# Reading the interface of a minibinder for a Luteibacter regulator

The target, a predicted transcriptional regulator from Luteibacter: MILSDTEMDVLKALWEHSPQSARELHDVLAERTGWAVSTTRTVLERMRQKELVVRDESHGLAVFSPARSKIEVLGESLDHLFRHVLEVSGNVPLSALTGSALLDEKELSELERMLNRRKRRP

The starting binder, 80 residues long: SPNFTEEQKQAGAAGVAIAMILAMENPGEVSAEEYVKIARKIFSKYLEKQGIDTPEAKKGYLEIYDVLAKKYLKALEEAQ

This is the structural model for those sequences.
């Protein structure tokens, strides 16, 4: 899947601290996005429908948590990129991803494991 | 498109993955086109670490990178 900048902004905020209400997320994101709270609520509902966030209730208030870990999102995005966008098969050398401190060795190893499992499913 | 080796295609895909991950880690900071340019420099340094360290040796790898990066940017545009 290809995530928008908006979806990644929300997920990064939730990976940092969850659960959060739409108001709390708006307060974190408003400086960068310029959104009204109503826009933040709309984005969250669309992301819930796409199974990117989970909606729950805390003290009568809707709160949101990430539905997927960072590594799961990266792995799914890379698989989609390689299989469906670039149409490149075989062993993509993921060691190239270490060039800007994008991922540590543990994260890289987990990504490699996830992508190898997905190669067995056409 | 020129005849690229499988190794060149696989390396180029890893290069484009750098651009995608940079964009995902830094949403809204710069354009996807700029991350493709940044990732190209990072990919070139990666090639040098693999022993592919002259402009002549890198040429095919950077050419397939550029082809694949255009596919990536087109896919982003279509998803908008």
């Amino acid at each position: 899947m290809i995530l928008s900048d908006t979806e990644m902004d929300v997920l990064k905020a939730l990976w940092e601290h969850s659960p959060q209400s739409a108001r709390e997320l708006h307060d974190v994101l408003a400086e960068r996005t310029g959104w009204a709270v109503s826009t933040t609520r709309t984005v969250l509902e669309r992301m819930r429908q796409k199974e990117l966030v989970v909606r729950d209730e805390s003290h009568g208030l809707a709160v949101f948590s990430p539905a997927r870990s960072k590594i799961e999102v990266l792995g799914e995005s890379l698989d989609h990129l390689f299989r469906h966008v670039l149409e490149v098969s075989g062993n993509v050398p993921l060691s190239a991803l270490t060039g800007s401190a994008l991922l540590d060795e543990k994260e890289l190893s987990e990504l490699e494991r996830m992508l190898n499992r997905r190669k067995r499913r056409p | 498109s020129p005849n690229f080796t499988e190794e060149q295609k696989q390396a180029g895909a890893a290069g484009v993955a750098i651009a995608m991950i940079l964009a995902m880690e830094n949403p809204g900071e710069v354009s996807a086109e700029e991350y493709v340019k940044i990732a190209r420099k990072i990919f070139s340094k990666y090639l040098e670490k693999q022993g592919i360290d002259t402009p002549e040796a890198k040429k095919g790898y950077l050419e397939i990178y550029d082809v694949l990066a255009k596919k990536y940017l087109k896919a982003l545009e279509e998803a908008q």

The site is largely helical. Binder helix 1 lies along a hydrophobic surface that includes target L74, L78, L81, F82 and L97, and the following loop reaches a charged edge formed by target D5, D9, K12 and R32. Helices 2 and 3 add further contacts.

All structures and binding effects here come from computation rather than experiment. Each mutant is compared with the parent, the best design so far, and residues belong to the binder unless labelled as the target's.

## S44E

Q: What does S44E do in helix 2?

A: Predicted binding is essentially unchanged. Neither serine nor glutamate makes steady contact with the target, so the added charge probably has little to act on. The starting design remains the parent.

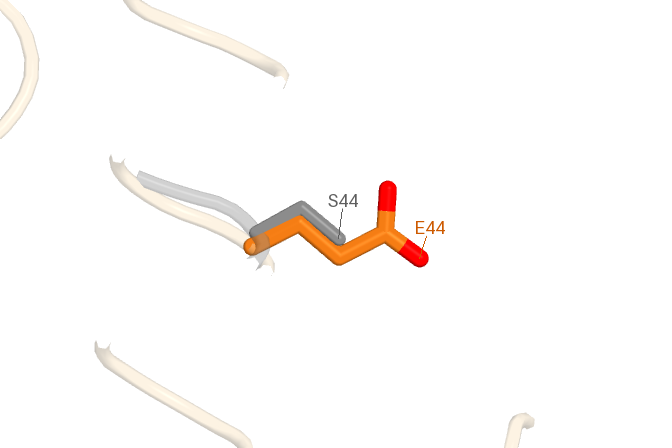
S44E has no target residue near enough to draw; close-ups show old side chains in gray, new ones in orange and target residues in blue. The close-ups each come from a single predicted structure, whose polar contacts are dashed; only those that persist from model to model count as bonds in the text.

## A17K, P27A, E29L and Y46S

Q: How do A17K, P27A, E29L and Y46S fare together?

A: The mutant is predicted to bind far more weakly and is dropped. In the parent, A17 rests on target F82, P27 on the charged edge, and Y46 on target S95 and A96. The mutant cannot be placed reliably. Burying lysine against an aromatic ring is a plausible cost, but no substitution is isolated.

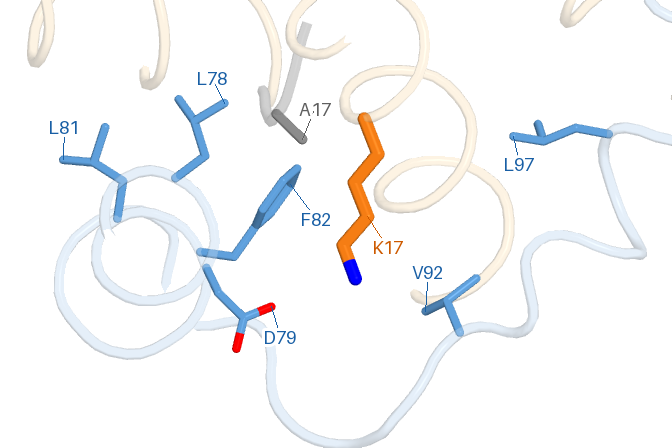
A17K with target L78, L81, F82 and V92.

## A13Y, V16L, I21L and L22F

Q: What follows from A13Y, V16L, I21L and L22F in helix 1?

A: Predicted binding is greatly reduced, so the parent stays. The original side chains fit against hydrophobic residues including target F82, L81, L78 and L102, whereas the mutant has no dependable binding arrangement. Since the replacements are also largely hydrophobic, size and shape probably matter here.

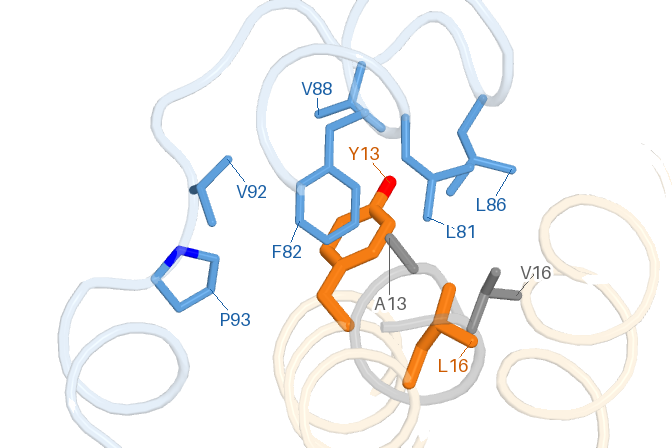
A13Y and V16L with target L81, F82, L86 and V88.

## L22M, P27E and E29Y

Q: What is the effect of L22M, P27E and E29Y?

A: They are predicted to be harmless, but are not kept. M22 takes over leucine's contact with target L102. E27 gives up proline's packing on the charged edge, and Y29, like the glutamate before it, only grazes target R32.

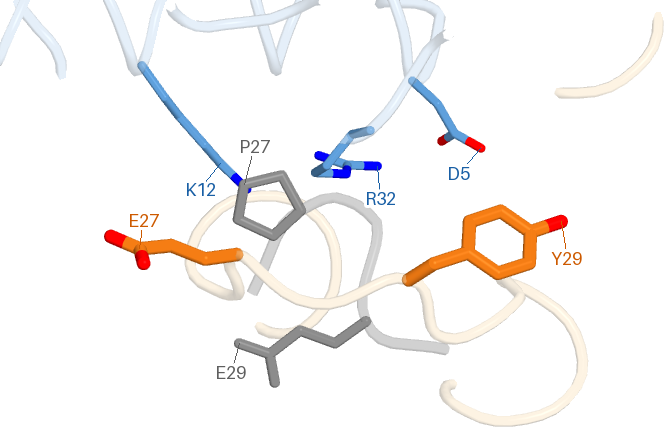
P27E and E29Y with target D5, K12 and R32, the old binder overlaid on the new pose.

## A23R

Q: What happens with A23R, late in helix 1?

A: The mutant is predicted to bind more tightly and becomes the parent. Alanine has no lasting contact, while arginine forms a salt bridge with target D5 and a hydrogen bond to the backbone of target L3. Its length and positive charge seem well suited to this acidic spot.

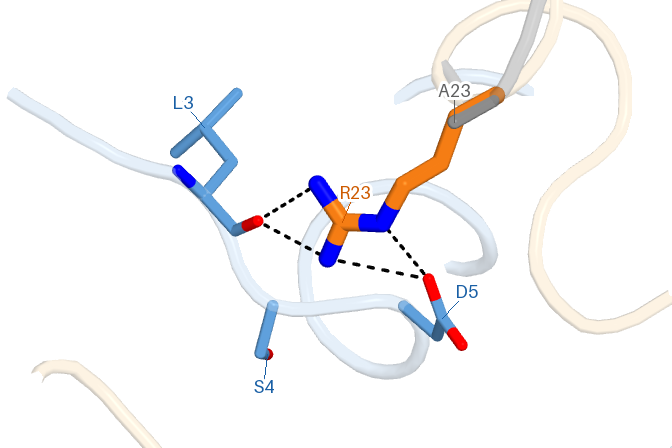
A23R with target L3, S4 and D5.

## I18K, M24I, E25I and P27R

Q: How does the binder respond to I18K, M24I, E25I and P27R?

A: The set is computed to be strongly unfavorable and is discarded. In the parent, I18 touches target L102, M24 sits against target M8 and L74, and E25 pairs with target K70. No trustworthy pose emerges for the mutant. Adding charge at a nonpolar contact and removing it from a salt bridge may both contribute.

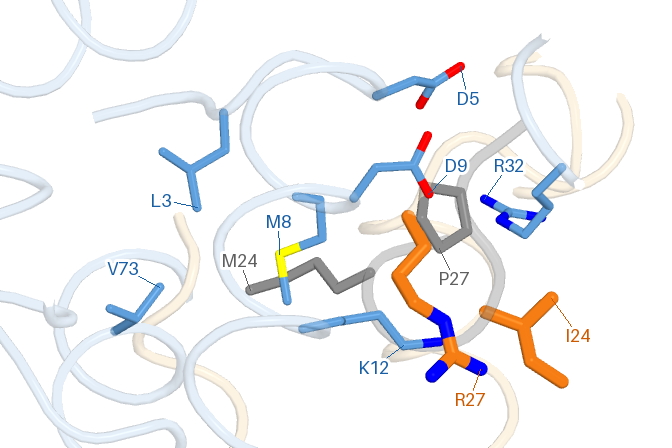
P27R and M24I, overlaid on the earlier pose, with target M8, D9, K12 and R32.

## A11P, R23H, E25D and A75R

Q: What comes of A11P, R23H, E25D and A75R?

A: Predicted binding is about the same, and the parent stands. H23 replaces the salt bridge to target D5 with a hydrogen bond, D25 still pairs with target K70, and P11 makes little contact. R75 adds packing on target I2, so gains and losses may cancel.

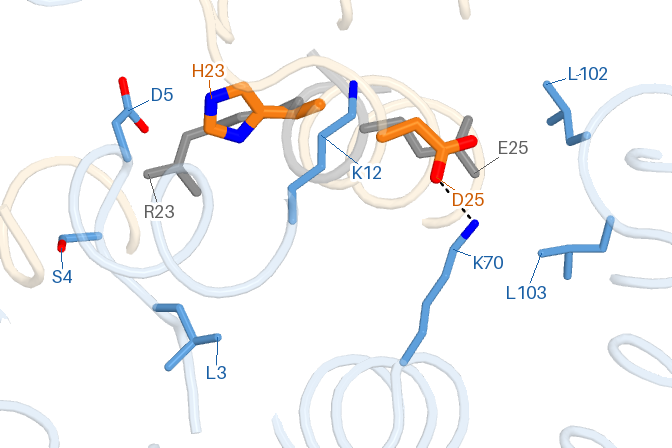
E25D and R23H with target D5, K12 and K70.

## M20L

Q: What does M20L do in helix 1?

A: It is computed to be neutral and is not adopted here. Leucine covers target S77, L78 and L81 just as methionine does, suggesting that either medium-sized hydrophobic side chain serves.

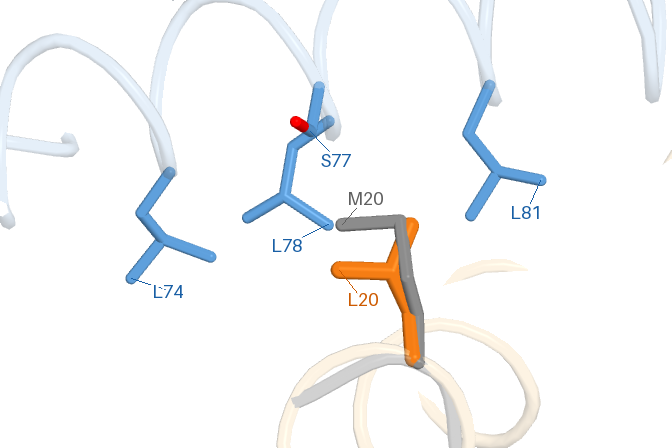
M20L with target L74, S77, L78 and L81.

## E29R

Q: How does the charge reversal E29R play out?

A: Predicted binding hardly moves, and E29 stays. Neither side chain holds on to the target from this loop position, which probably explains why the sign of the charge matters little.

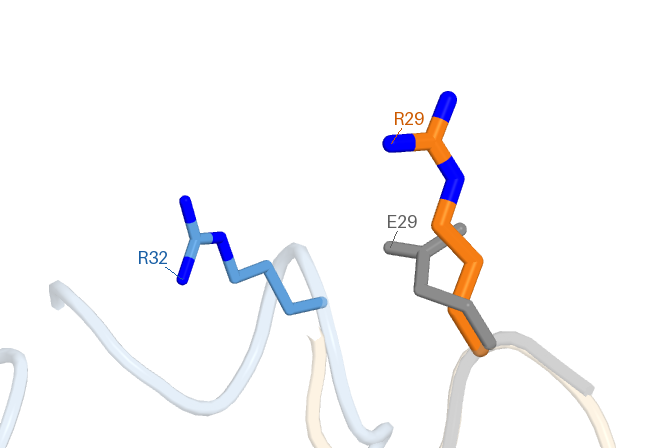
E29R with target R32.

## A11I, E25D, P27E and A75F

Q: Where do A11I, E25D, P27E and A75F lead?

A: They are predicted to impair binding and are set aside. E27 loses proline's packing and brings negative charge near target D9, while R23 loses its bond to the backbone of target L3. D25 keeps its salt bridge and F75 adds target H80. Repulsion may contribute, although P27E was tolerated in an earlier combination.

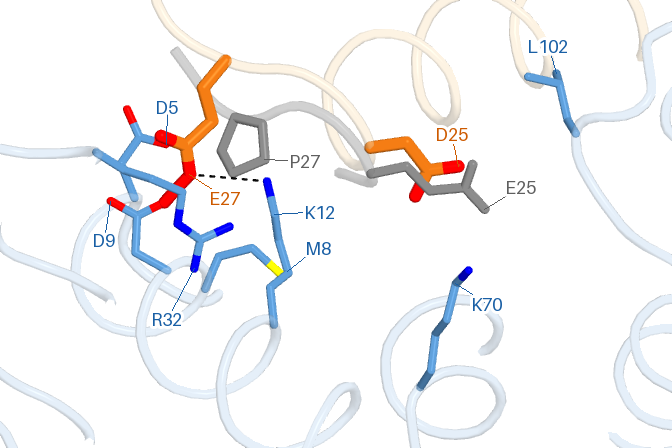
P27E and E25D with target D5, D9, K12 and K70.

## A13I, M24L and E25Q

Q: What results from A13I, M24L and E25Q?

A: Much weaker binding is predicted, so the parent is retained. I13 meets target F82, V88 and V92 as alanine does, but nearby K9 and Q10 lose contacts with the target loop, hinting at crowding. Q25 also forfeits the salt bridge to target K70, and L24 no longer touches target S77, so the blame may be shared.

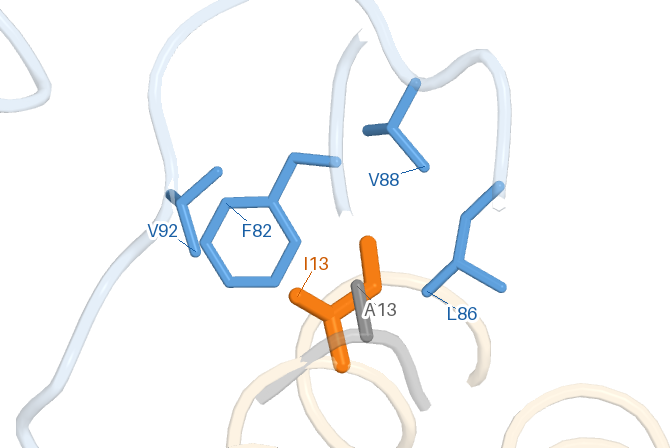
A13I with target F82, L86, V88 and V92.

## M20L, M24F and G28P

Q: How do M20L, M24F and G28P act together?

A: Predicted binding is improved, and all three are carried forward. F24 keeps methionine's contacts with target M8, L74 and S77 and extends to target L3, W15 and V73. P28 settles against target D9 and R32, where glycine offered almost no contact.

Because M20L alone was neutral, the gain probably comes from the ring filling a hydrophobic pocket, proline bracing the loop, or both.

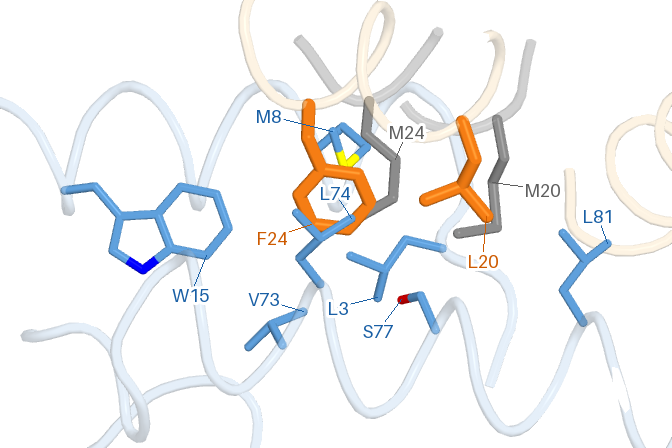
M24F and M20L with target M8, W15, V73, L74 and L81.

## A32D

Q: What difference does A32D make in helix 2?

A: It is predicted to be harmless, though it is not kept. Alanine has no steady contact, and aspartate lands near the like charge of target D5. The contacts do not explain why this carries no evident cost.

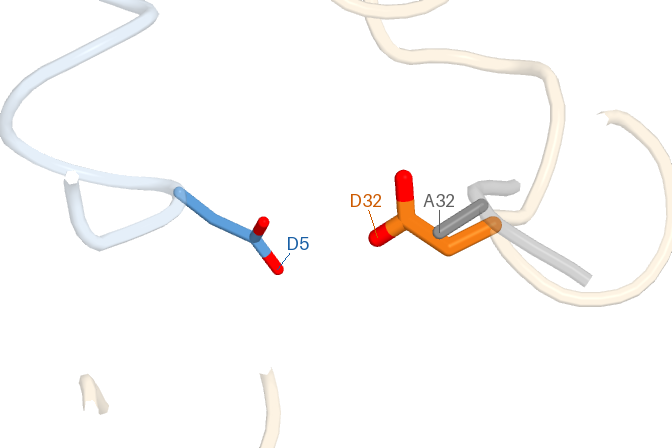
A32D with target D5.

## A14L

Q: What does A14L do in helix 1?

A: Predicted binding is little changed, leaving the parent in place. Alanine touches target P93, and leucine also reaches target L94 and L97. More hydrophobic contact does not automatically bring a predicted gain.

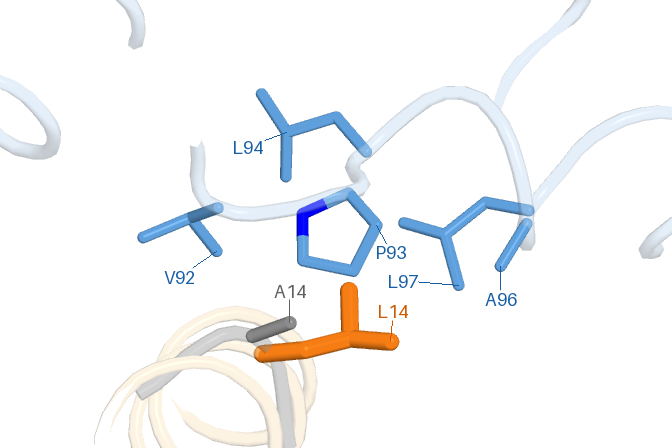
A14L with target P93, L94 and L97.

## F24V, K71V and A79G

Q: How does a mutant with F24V, K71V and A79G fare?

A: It is predicted to bind much more weakly and is dropped. V24 retains target M8 and L74 but loses the rest of the pocket, including target W15 and V73. G79 lets go of target I2, while V71 rests on target V85 and L86. An underfilled pocket is a likely cause, though glycine may also loosen helix 3.

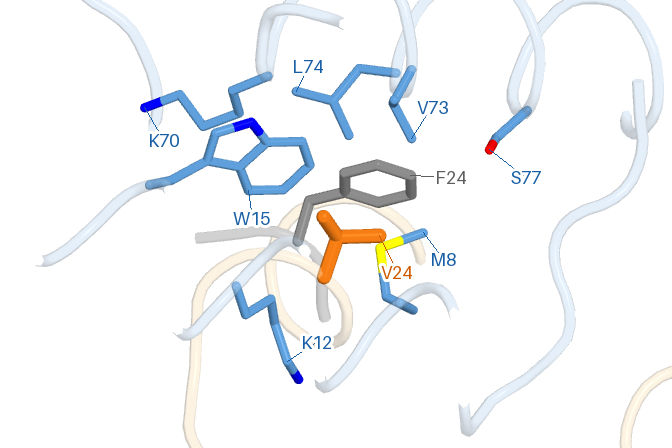
F24V with target M8, W15, V73 and L74.

## A14L, Y35L, I38E and A79V

Q: What happens when A14L joins Y35L, I38E and A79V?

A: The combination is computed to be favorable and becomes the parent. L14 again spans target P93, L94 and L97, and V79 puts a larger side chain on target I2. Positions 35 and 38 have no steady contact before or after. As A14L alone was neutral, the others seem to matter, but the contacts do not show how.

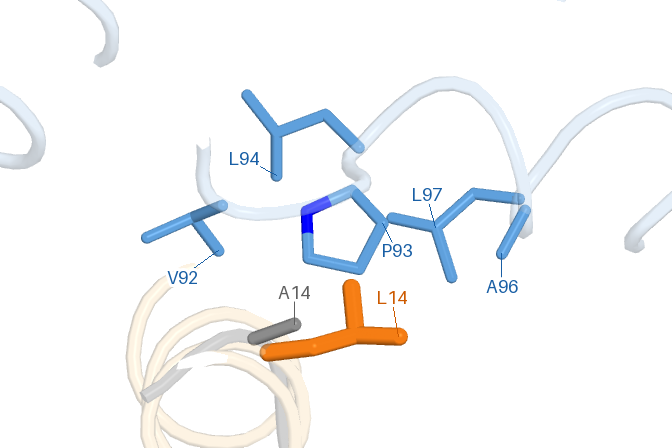
A14L with target V92, P93, L94, A96 and L97.

## P28S, L68T, L76A and Q80I

Q: What is the effect of P28S, L68T, L76A and Q80I?

A: They are predicted to be harmful and are not kept. S28 hydrogen-bonds to target D9 but leaves target R32, and I80 loses glutamine's bond to the backbone of target D5. T68 still touches target L86, while A76 gives up only marginal contacts. Several small losses may add up.

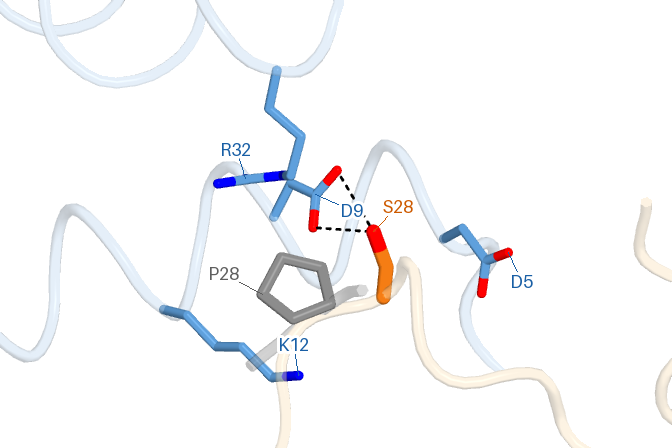
P28S with target D5, D9, K12 and R32.

## P28R

Q: What does P28R do in the loop?

A: Predicted binding is effectively unchanged, and proline stays. Arginine trades packing on target D9 and R32 for a salt bridge with target D9 and contact with target D5, apparently an even exchange.

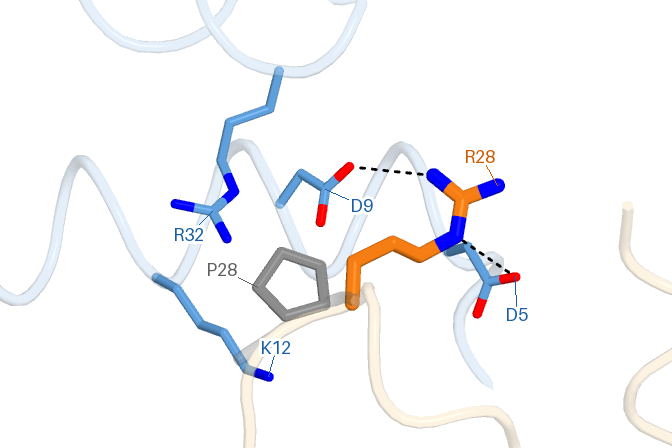
P28R with target D5, D9, K12 and R32.

## What this target wants

The best design carries A14L, M20L, A23R, M24F, G28P, Y35L, I38E and A79V. It is predicted to bind far more tightly than the start, with a confidently modelled interface.

Its sequence: SPNFTEEQKQAGALGVAIALILRFENPPEVSAEELVKEARKIFSKYLEKQGIDTPEAKKGYLEIYDVLAKKYLKALEEVQ

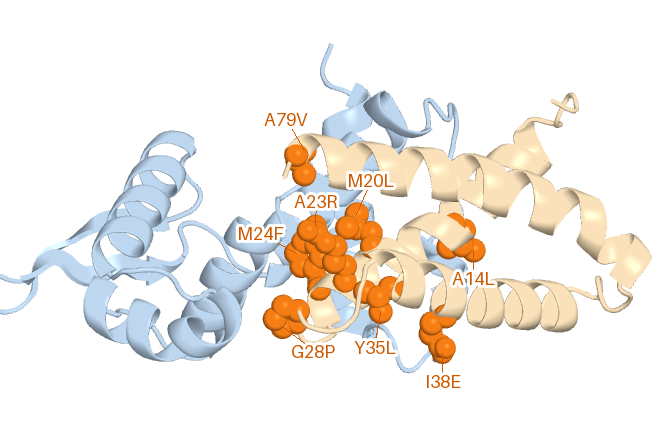
The final complex, with the target pale blue, the binder pale orange and side chains that differ from the start as orange spheres.

The predictions favor a closely fitted hydrophobic face on helix 1: small residues at 13 and 17 against target F82, with aliphatic ones at 14, 16, 18, 20, 21 and 22. A large aromatic side chain at 24 appears to suit the pocket around target M8, W15 and L74. Helix 3 adds nonpolar support through 68, 72, 75 and 79.

At the charged edge, the clearest single predicted gain is arginine at 23, paired with target D5. Position 28 accepts proline or arginine beside target D9.

The predictions disfavor bulk at 13, charge at 17 or 18, a smaller side chain at 24 and loss of the acid at 25, though each warning comes from combined substitutions. Single changes of charge at 29, 32 and 44 offer no predicted benefit.